How can a small helical protein grip a surface where large aromatic rings lie among amides and charged groups? The rings call for nonpolar cover, while polar groups need partners to replace the water they lose. This is the problem posed by a site, made mostly of strands, on the HTH LytTR-type domain of the sensory transduction protein LytR from Staphylococcus saprophyticus subsp. saprophyticus. All structures and binding effects described here are computed predictions, not measurements.

Target sequence: LPIEVNERIHIINLDDIIAVSVNNGITTINTTLDDFETSEPLSHYEKKIETQNFMRIHRATLINKSHIQTIEHWFNYTYQLTMTNQLRFQVSRSYMKTFKQMMGL

Starting minibinder, 92 residues: SIDELRAKIAYLRRVAAVAMEKAQEQNNGSAANVVDAFRDALQALHRRLEQQGGDEGVREEIQRQIQRQAAAMLDLLGHFPEVRRLVREFLQ

Structure prediction before any mutation:
């Protein structure tokens, strides 16, 4: 996955990508090595990442399921995820059915 | 009372708003995701209180859920100093 930051293009293996999330117009790509901030929308990366290992869990969050360490019950019949880098994400209610199907839960 | 529980939920919704502001200042998408989950859970709890809060058993469960959500906020968002202060004040 090419990621351009400050006129430098980083080539990151998909297996090293943990999560892609958007906050306030800024996209953060969390990897096993570094975090990158870009101005491209979530859909840009979703199109470039054409693998079954990535799933959307929130309107603003895409995660790599191979980096899910634990899944815990959360409030309001949803899940909290802990990733291999210890970041925590919540699966929003509208994505719960698809998430459970993809994970075999 | 219903009014007391309503005020507690409103307080935590205000703490969540502060937490979102801090997550946005840091461009912290993980924190923003967590805060959004708290906002959704508190909205659901508010709705339950308004629909079923006449039942004492429901009010007792809502009180327990309020305490659990405050504790979870401290655990997951307490690294933001203002969030930590507001939640600790609430739990006193």
């Amino acid at each position: 996955l090419p990621i351009e930051v400050n006129e430098r293009i980083h080539i990151i293996n998909l297996d090293d990508i943990i999560a892609v999330s958007v906050n306030n117009g800024i996209t953060t790509i969390n990897t096993t090595l570094d975090d990158f901030e870009t101005s491209e929308p979530l859909s840009h990366y979703e199109k470039k990442i054409e693998t079954q290992n990535f799933m959307r869990i929130h309107r603003a969050t895409l995660i790599n399921k191979s980096h899910i360490q634990t899944i815990e019950h959360w409030f309001n019949y949803t899940y909290q995820l802990t990733m291999t880098n210890q970041l925590r994400f919540q699966v929003s209610r509208s994505y719960m059915k698809t998430f459970k199907q993809m994970m075999g839960l | 009372s219903i009014d007391e529980l309503r005020a507690k939920i409103a307080y935590l919704r205000r703490v969540a708003a502060v937490a979102m502001e801090k997550a946005q200042e840091q461009n912290n998408g993980s924190a923003a995701n967590v805060v959004d989950a708290f906002r959704d859970a508190l909205q659901a709890l508010h709705r339950r209180l308004e629909q079923q809060g006449g039942d004492e058993g429901v009010r007792e469960e809502i009180q327990r859920q309020i305490q659990r959500q405050a504790a979870a906020m401290l655990d997951l968002l307490g690294h933001f100093p203002e969030v930590r202060r507001l939640v600790r004040e609430f739990l006193q």

Each design is made from the running best and compared with it. Substitutions are always in the binder, and carry forward only when the design ranks higher.

Q: What does Q69->I do in helix 3?

A: It leaves the ranking about the same. Isoleucine rests against target F75 just as glutamine does, so this more hydrophobic side chain brings no evident benefit.

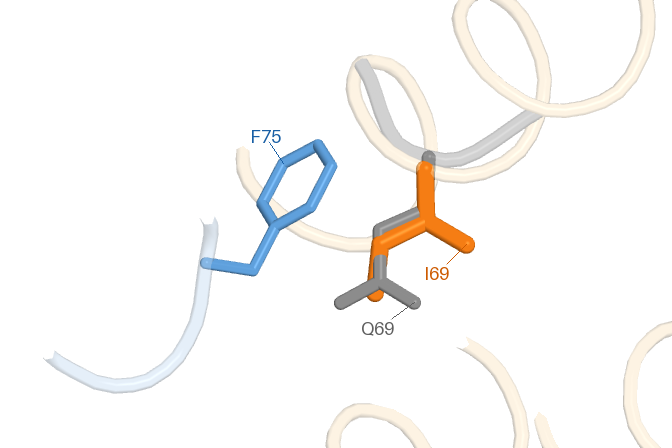
Q69->I beside target F75, with the old side chain in gray, the new one in orange and the target in blue. Each close-up shows one of several predicted models, with close polar atoms joined by dashes; the description keeps to bonds found in a majority of the models.

Q: What happens with S30->T in helix 2 and L76->W in helix 3?

A: The design ranks far lower. Beforehand, S30 hydrogen-bonds to the backbone of target R88, and L76 lies against target W74, Q80 and R88. Afterwards the binder cannot be placed reliably. Tryptophan may be too bulky, but this pair does not separate the two effects.

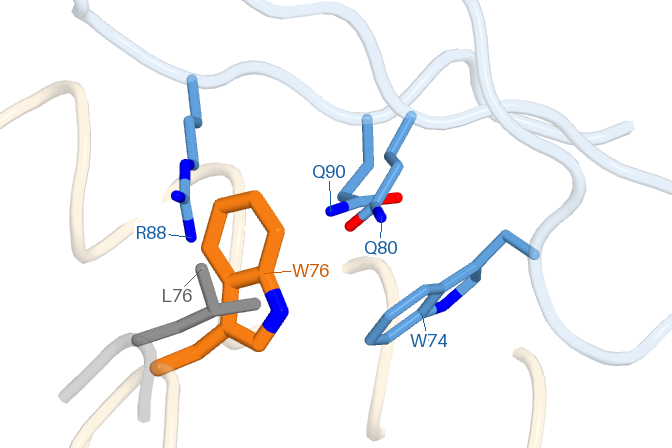
L76->W with target W74, Q80, R88 and Q90.

Q: How does A32->H in helix 2 fare?

A: It is predicted to be tolerated, without a gain. Histidine keeps alanine's contact with target N23 and adds a hydrogen bond to it, which may only repay the cost of displacing water.

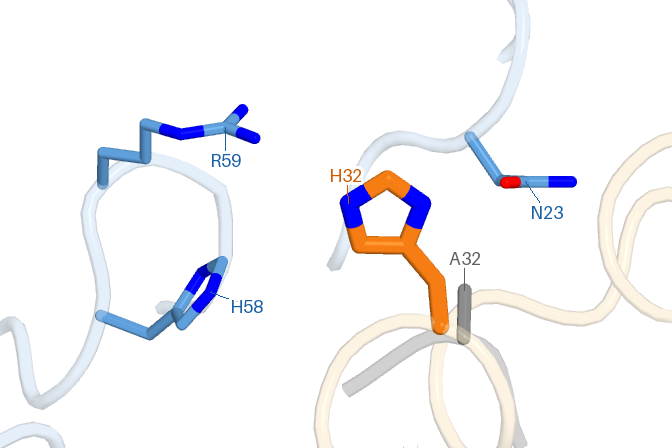
A32->H with target N23, H58 and R59.

Q: What comes of combining R13->Q in helix 1 with Q65->M and L76->N in helix 3?

A: The modelled interaction gets stronger, and all three enter the running best. Where leucine only touches its neighbours, binder N76 hydrogen-bonds to target Q80 and R88. M65 settles on target F75, which glutamine only grazes, and position 13 has no lasting contact in either form. Giving two polar target residues a partner is a plausible cause, though the credit belongs to the set.

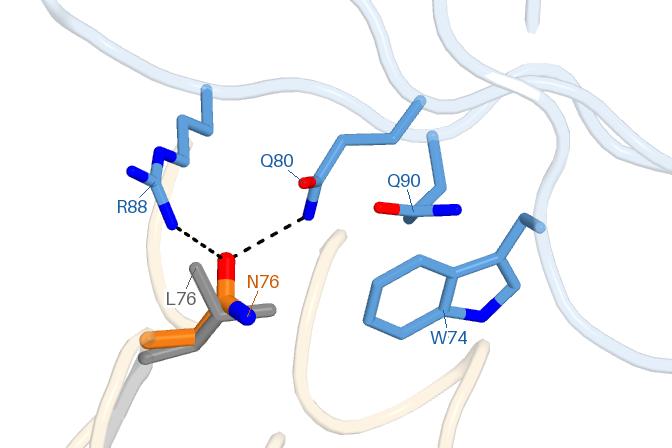
L76->N with target W74, Q80, R88 and Q90.

Q: What about R68->E with Q69->M, neighbours in helix 3?

A: The pair scores slightly above the running best and is kept. Both positions still lean on target F75. Binder A72 regains contact with target W74, while binder M65 leaves target F75. Methionine may fit the ring better than glutamine or isoleucine, or the charge reversal may help.

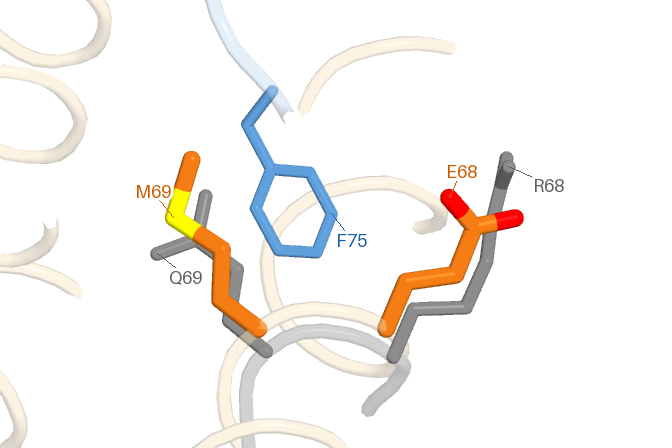
R68->E and Q69->M beside target F75.

Q: What is the effect of N28->D, in the loop before helix 2?

A: The predicted effect is neutral. Either side chain only brushes target N23, so the new charge probably has little to act on.

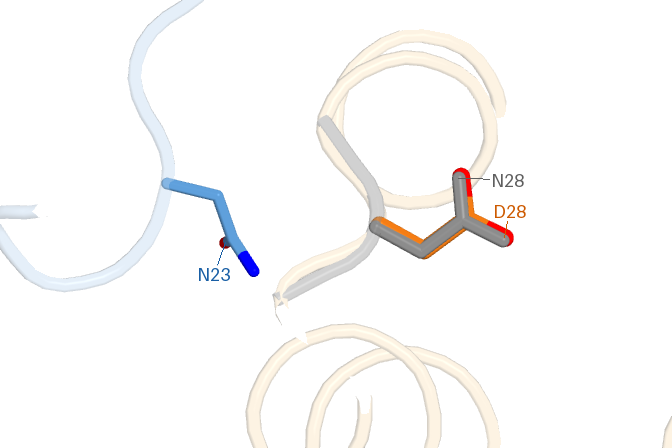
N28->D beside target N23.

Q: What does S30->A do in helix 2?

A: The design scores about level with the running best. Alanine stays against target F89 but gives up the contact with target L87 and the hydrogen bond to the backbone of target R88. That bond appears dispensable.

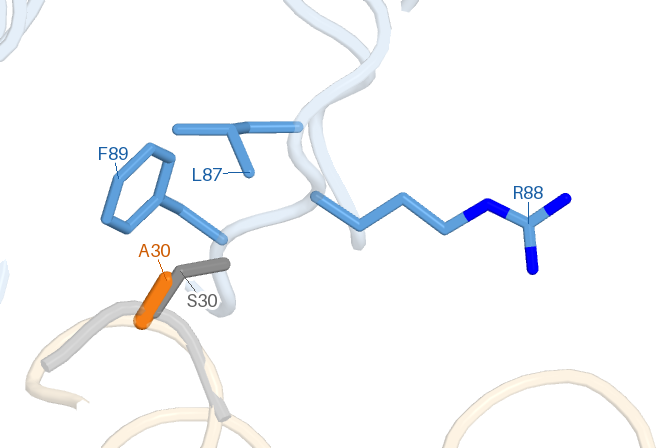
S30->A with target L87, R88 and F89.

Q: How does V34->I in helix 2 compare?

A: It is predicted to be advantageous and carries forward. Valine lies against target R88, whereas isoleucine, one carbon larger, also reaches target Q90. Arginine and glutamine have hydrocarbon stems beneath their polar tips, and isoleucine probably covers these more fully.

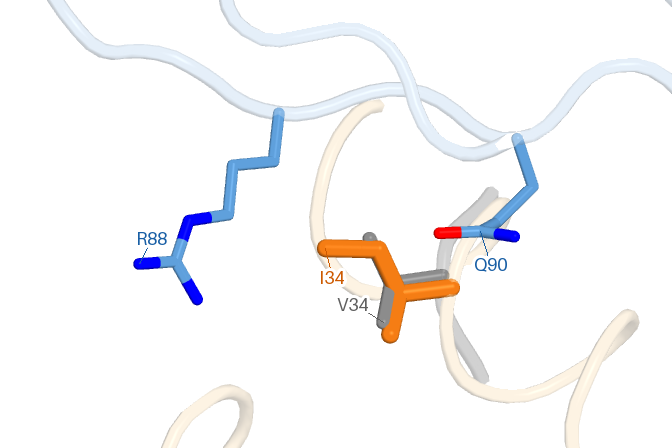
V34->I with target R88 and Q90.

Q: Where does F38->I, a turn further along helix 2, leave the design?

A: Its rank is essentially unchanged. Phenylalanine rests on target W74, which isoleucine hardly reaches, but binder A41 now meets target F75. One contact may make up for the other, and an aromatic ring does not seem essential here.

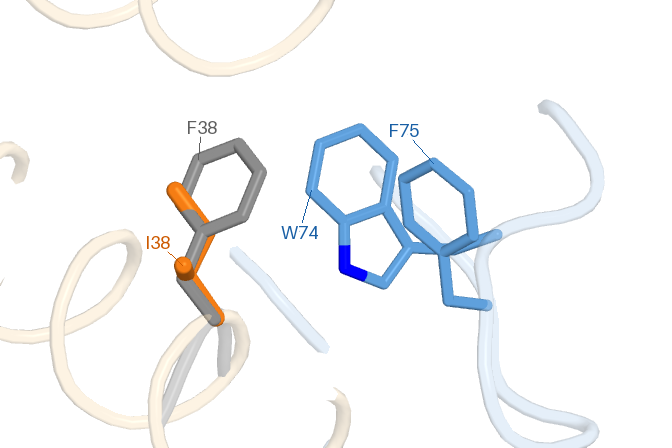
F38->I with target W74 and F75.

Q: What follows from N76->W in the binder's helix 3?

A: The predicted effect is strongly negative. Asparagine's hydrogen bonds to target Q80 and R88 give way to a model with no dependable binding arrangement. This time tryptophan is the only change, which suggests that its large ring cannot be accommodated among these residues.

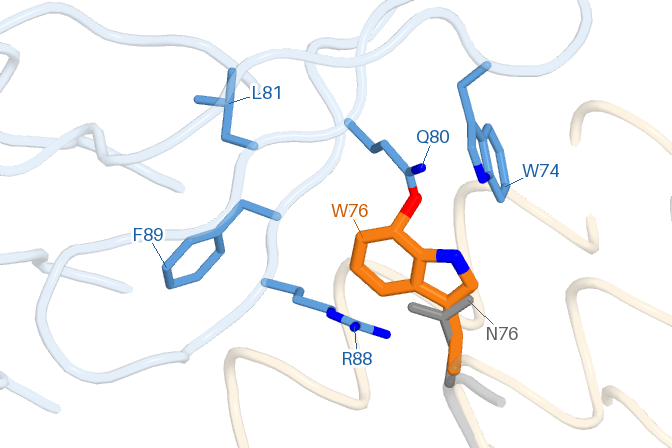
Binder N76->W with target W74, Q80, L81, R88 and F89.

Q: What happens when G29->H in helix 2 accompanies N76->S in helix 3?

A: The design scores far below the running best, and its placement is too uncertain to read new contacts. G29 only skims target S21 and N23, but the much larger histidine might crowd them. Serine, meanwhile, might fall short of asparagine's partners, target Q80 and R88. Either or both could be responsible.

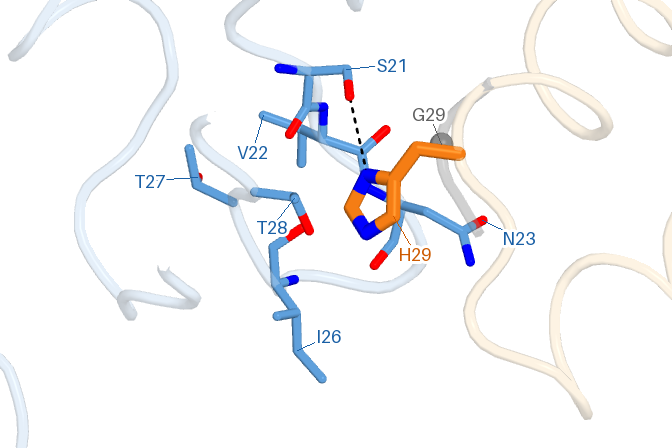
G29->H with target S21, V22, N23, I26, T27 and T28.

Q: How does I34->S in helix 2 fare?

A: The modelled interaction gets weaker. Position 34 gains a backbone hydrogen bond with target Q90 but no longer nestles against target R88 and Q90. The new bond apparently cannot replace that nonpolar cover, which fits the order of isoleucine over both valine and serine.

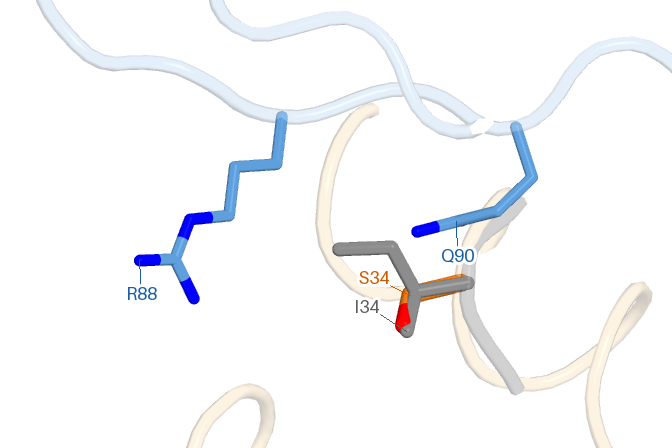
I34->S with target R88 and Q90.

Q: What comes of pairing A41->Q in helix 2 with N76->S in helix 3?

A: The pair is predicted to be severely damaging. Where alanine makes only glancing contact, Q41 lies against target F75, N76 and R93, and hydrogen-bonds to the target's N76. Binder S76, however, scarcely reaches target Q80 and R88, and the hydrogen bonds to both disappear. Both designs containing S76 fall a long way, which casts suspicion on serine, although neither tests it alone.

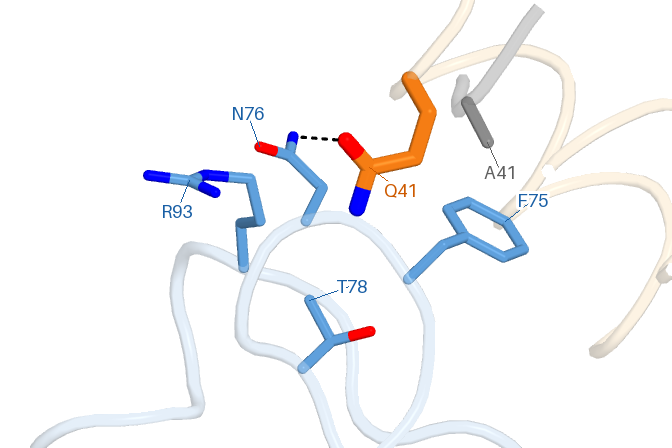
A41->Q with target F75, N76, T78 and R93.

Q: What does A37->G do in helix 2?

A: The design ranks higher and becomes the running best. Alanine sits against target W74 and Q90, while glycine only grazes Q90, and neighbouring binder F38 gains contact with target F75. Glycine usually costs a helix some stability, but removing the methyl group may let this one settle more comfortably against the target. The contacts alone do not establish the reason.

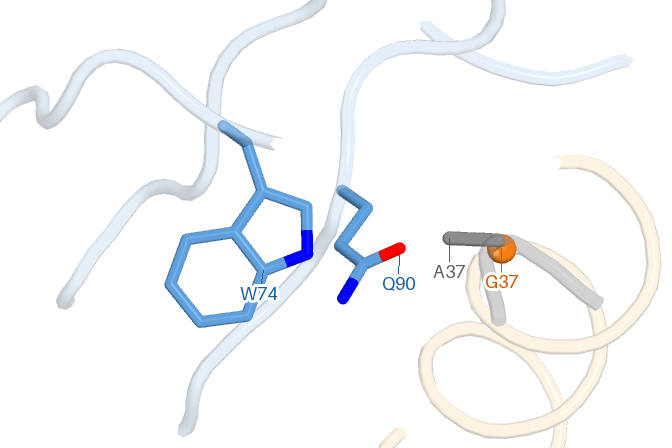
A37->G with target W74 and Q90.

Q: With G37 in place, what is the effect of I34->S?

A: The predicted effect is again negative. Isoleucine leans on target R88, whereas serine makes only faint contact with target R88 and Q90. Binder N27 picks up hydrogen bonds with target T28 and E37, yet these do not rescue the design. Losses in two backgrounds support a need for nonpolar bulk at position 34.

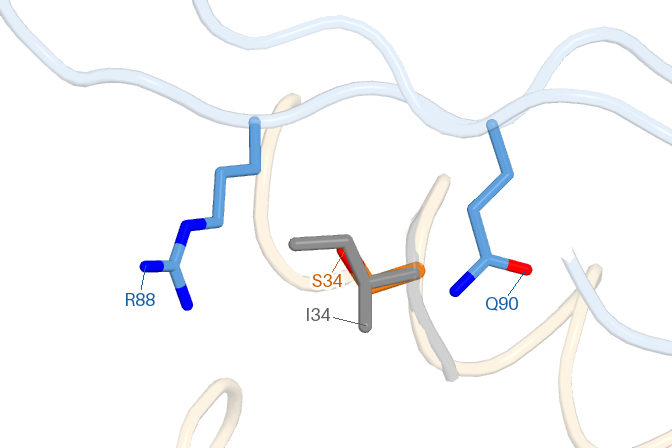
I34->S in the G37 background, with target R88 and Q90.

Q: What about S30->A in helix 2 together with A72->S in helix 3?

A: The pair is predicted to be tolerated, with no advantage. A30 loses the hydrogen bond to the backbone of target R88 and touches target L87 and F89. A72 contacts both target W74 and F75, while S72 keeps only F75. New hydrogen bonds from binder N27 to target T28 and E37 may offset these losses.

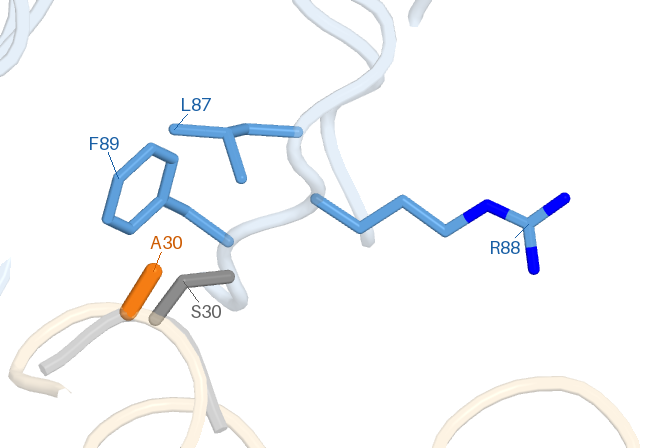
S30->A with target L87, R88 and F89.

Q: How does N76->Q in the binder's helix 3 compare?

A: It scores below the running best. Glutamine carries the same amide on a side chain one carbon longer. It keeps the hydrogen bond to target Q80 and rests against target W74 and R88, but no longer hydrogen-bonds to R88. Asparagine's length seems to position the amide to serve both partners.

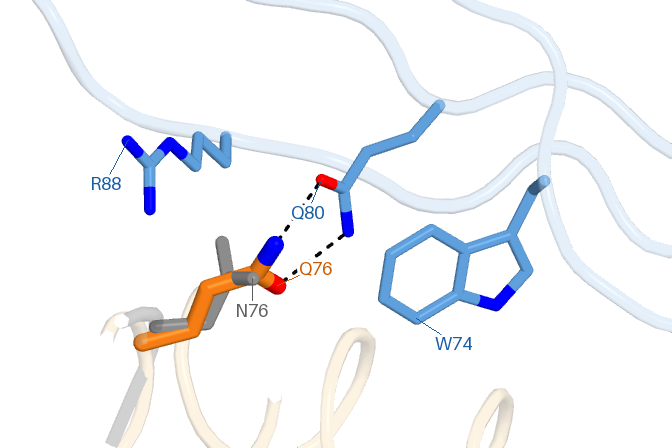
Binder N76->Q with target W74, Q80 and R88.

Q: What happens with A23->I in helix 1 and F38->Q in helix 2?

A: The modelled interaction weakens. Binder position 23 loses its backbone hydrogen bond to target N23. Q38 stays on target W74 but lacks phenylalanine's contact with target F75, and binder A72 also leaves that ring. Poorer cover of the aromatic patch is a plausible cost, though isoleucine at 23 may contribute too.

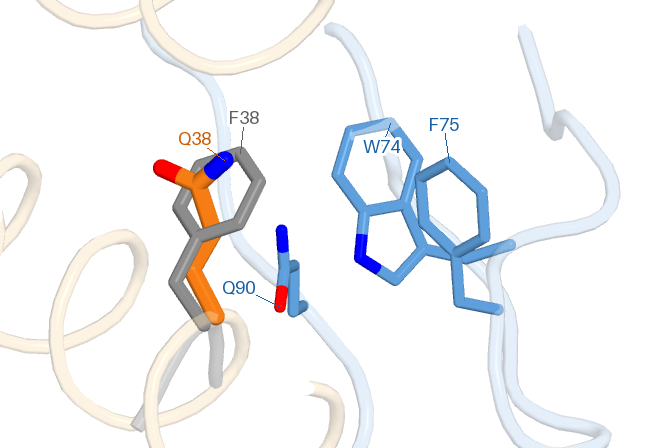
F38->Q with target W74, F75 and Q90.

Q: What follows from A32->N and D36->Y, both in helix 2?

A: The design ranks lower. N32 touches target N23 as alanine does, while Y36 lies against target H58 without aspartate's hydrogen bond. The backbone bond from binder A23 to target N23 is lost as well. Since position 32 accepts histidine, tyrosine is the likelier cause, but the pair does not prove it.

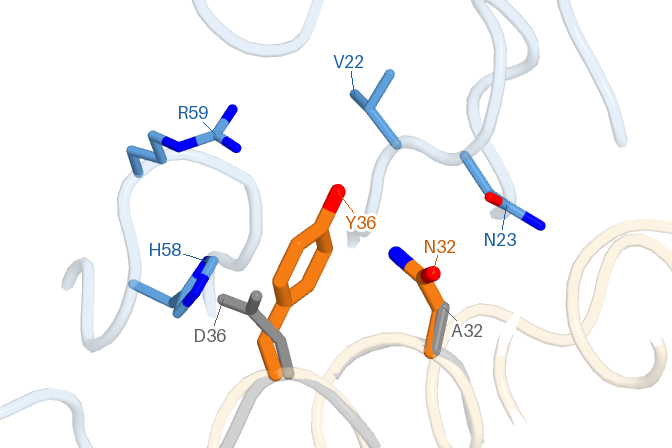
D36->Y and A32->N with target V22, N23, H58 and R59.

Q: Which design is best overall?

A: It is the one completed by A37->G, which also carries R13->Q, V34->I, Q65->M, R68->E, Q69->M and L76->N. It ranks far above the start, and its interface is predicted with moderate confidence.

Final sequence: SIDELRAKIAYLQRVAAVAMEKAQEQNNGSAANIVDGFRDALQALHRRLEQQGGDEGVREEIQRMIQEMAAAMLDNLGHFPEVRRLVREFLQ

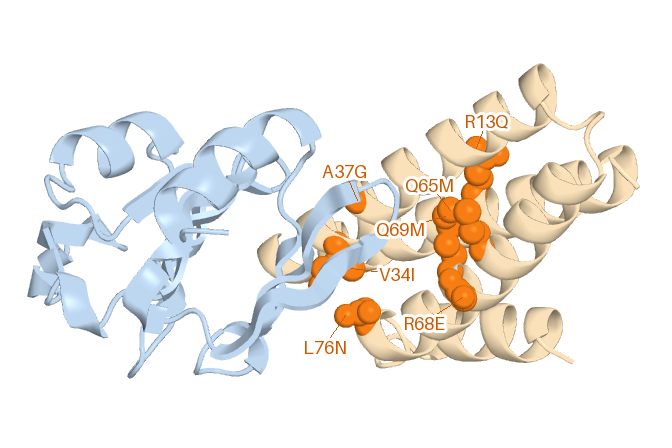
The final complex, with the target in pale blue, the binder in pale orange and the side chains that differ from the start as orange spheres.

Q: What does this target want from a binder?

A: The predictions favor an interface carried by helices 2 and 3, with closely matched side-chain sizes. At binder position 76 they favor asparagine, whose short amide hydrogen-bonds to both target Q80 and R88. At 34 they favor nonpolar isoleucine against target R88, and at 37 glycine over alanine. Binder F38, E68, M69 and A72 cover the patch formed by target W74 and F75, where there appears to be some latitude.

Polar contacts complete the modelled interface. Binder D75 forms a salt bridge with target R88, and binder N33 hydrogen-bonds to the backbone of target Q90, though neither position is varied here. Binder D36 hydrogen-bonds to target H58. Positions 28, 30 and 32 each accept a substitution with little predicted effect.

The predictions argue most directly against tryptophan or glutamine at binder position 76 and serine at 34. Serine at 76, histidine at 29, tyrosine at 36 and glutamine at 38 are suspect, but appear only alongside other substitutions. An extra hydrogen bond does not by itself raise the ranking, and seems a poor trade when it costs close nonpolar contact.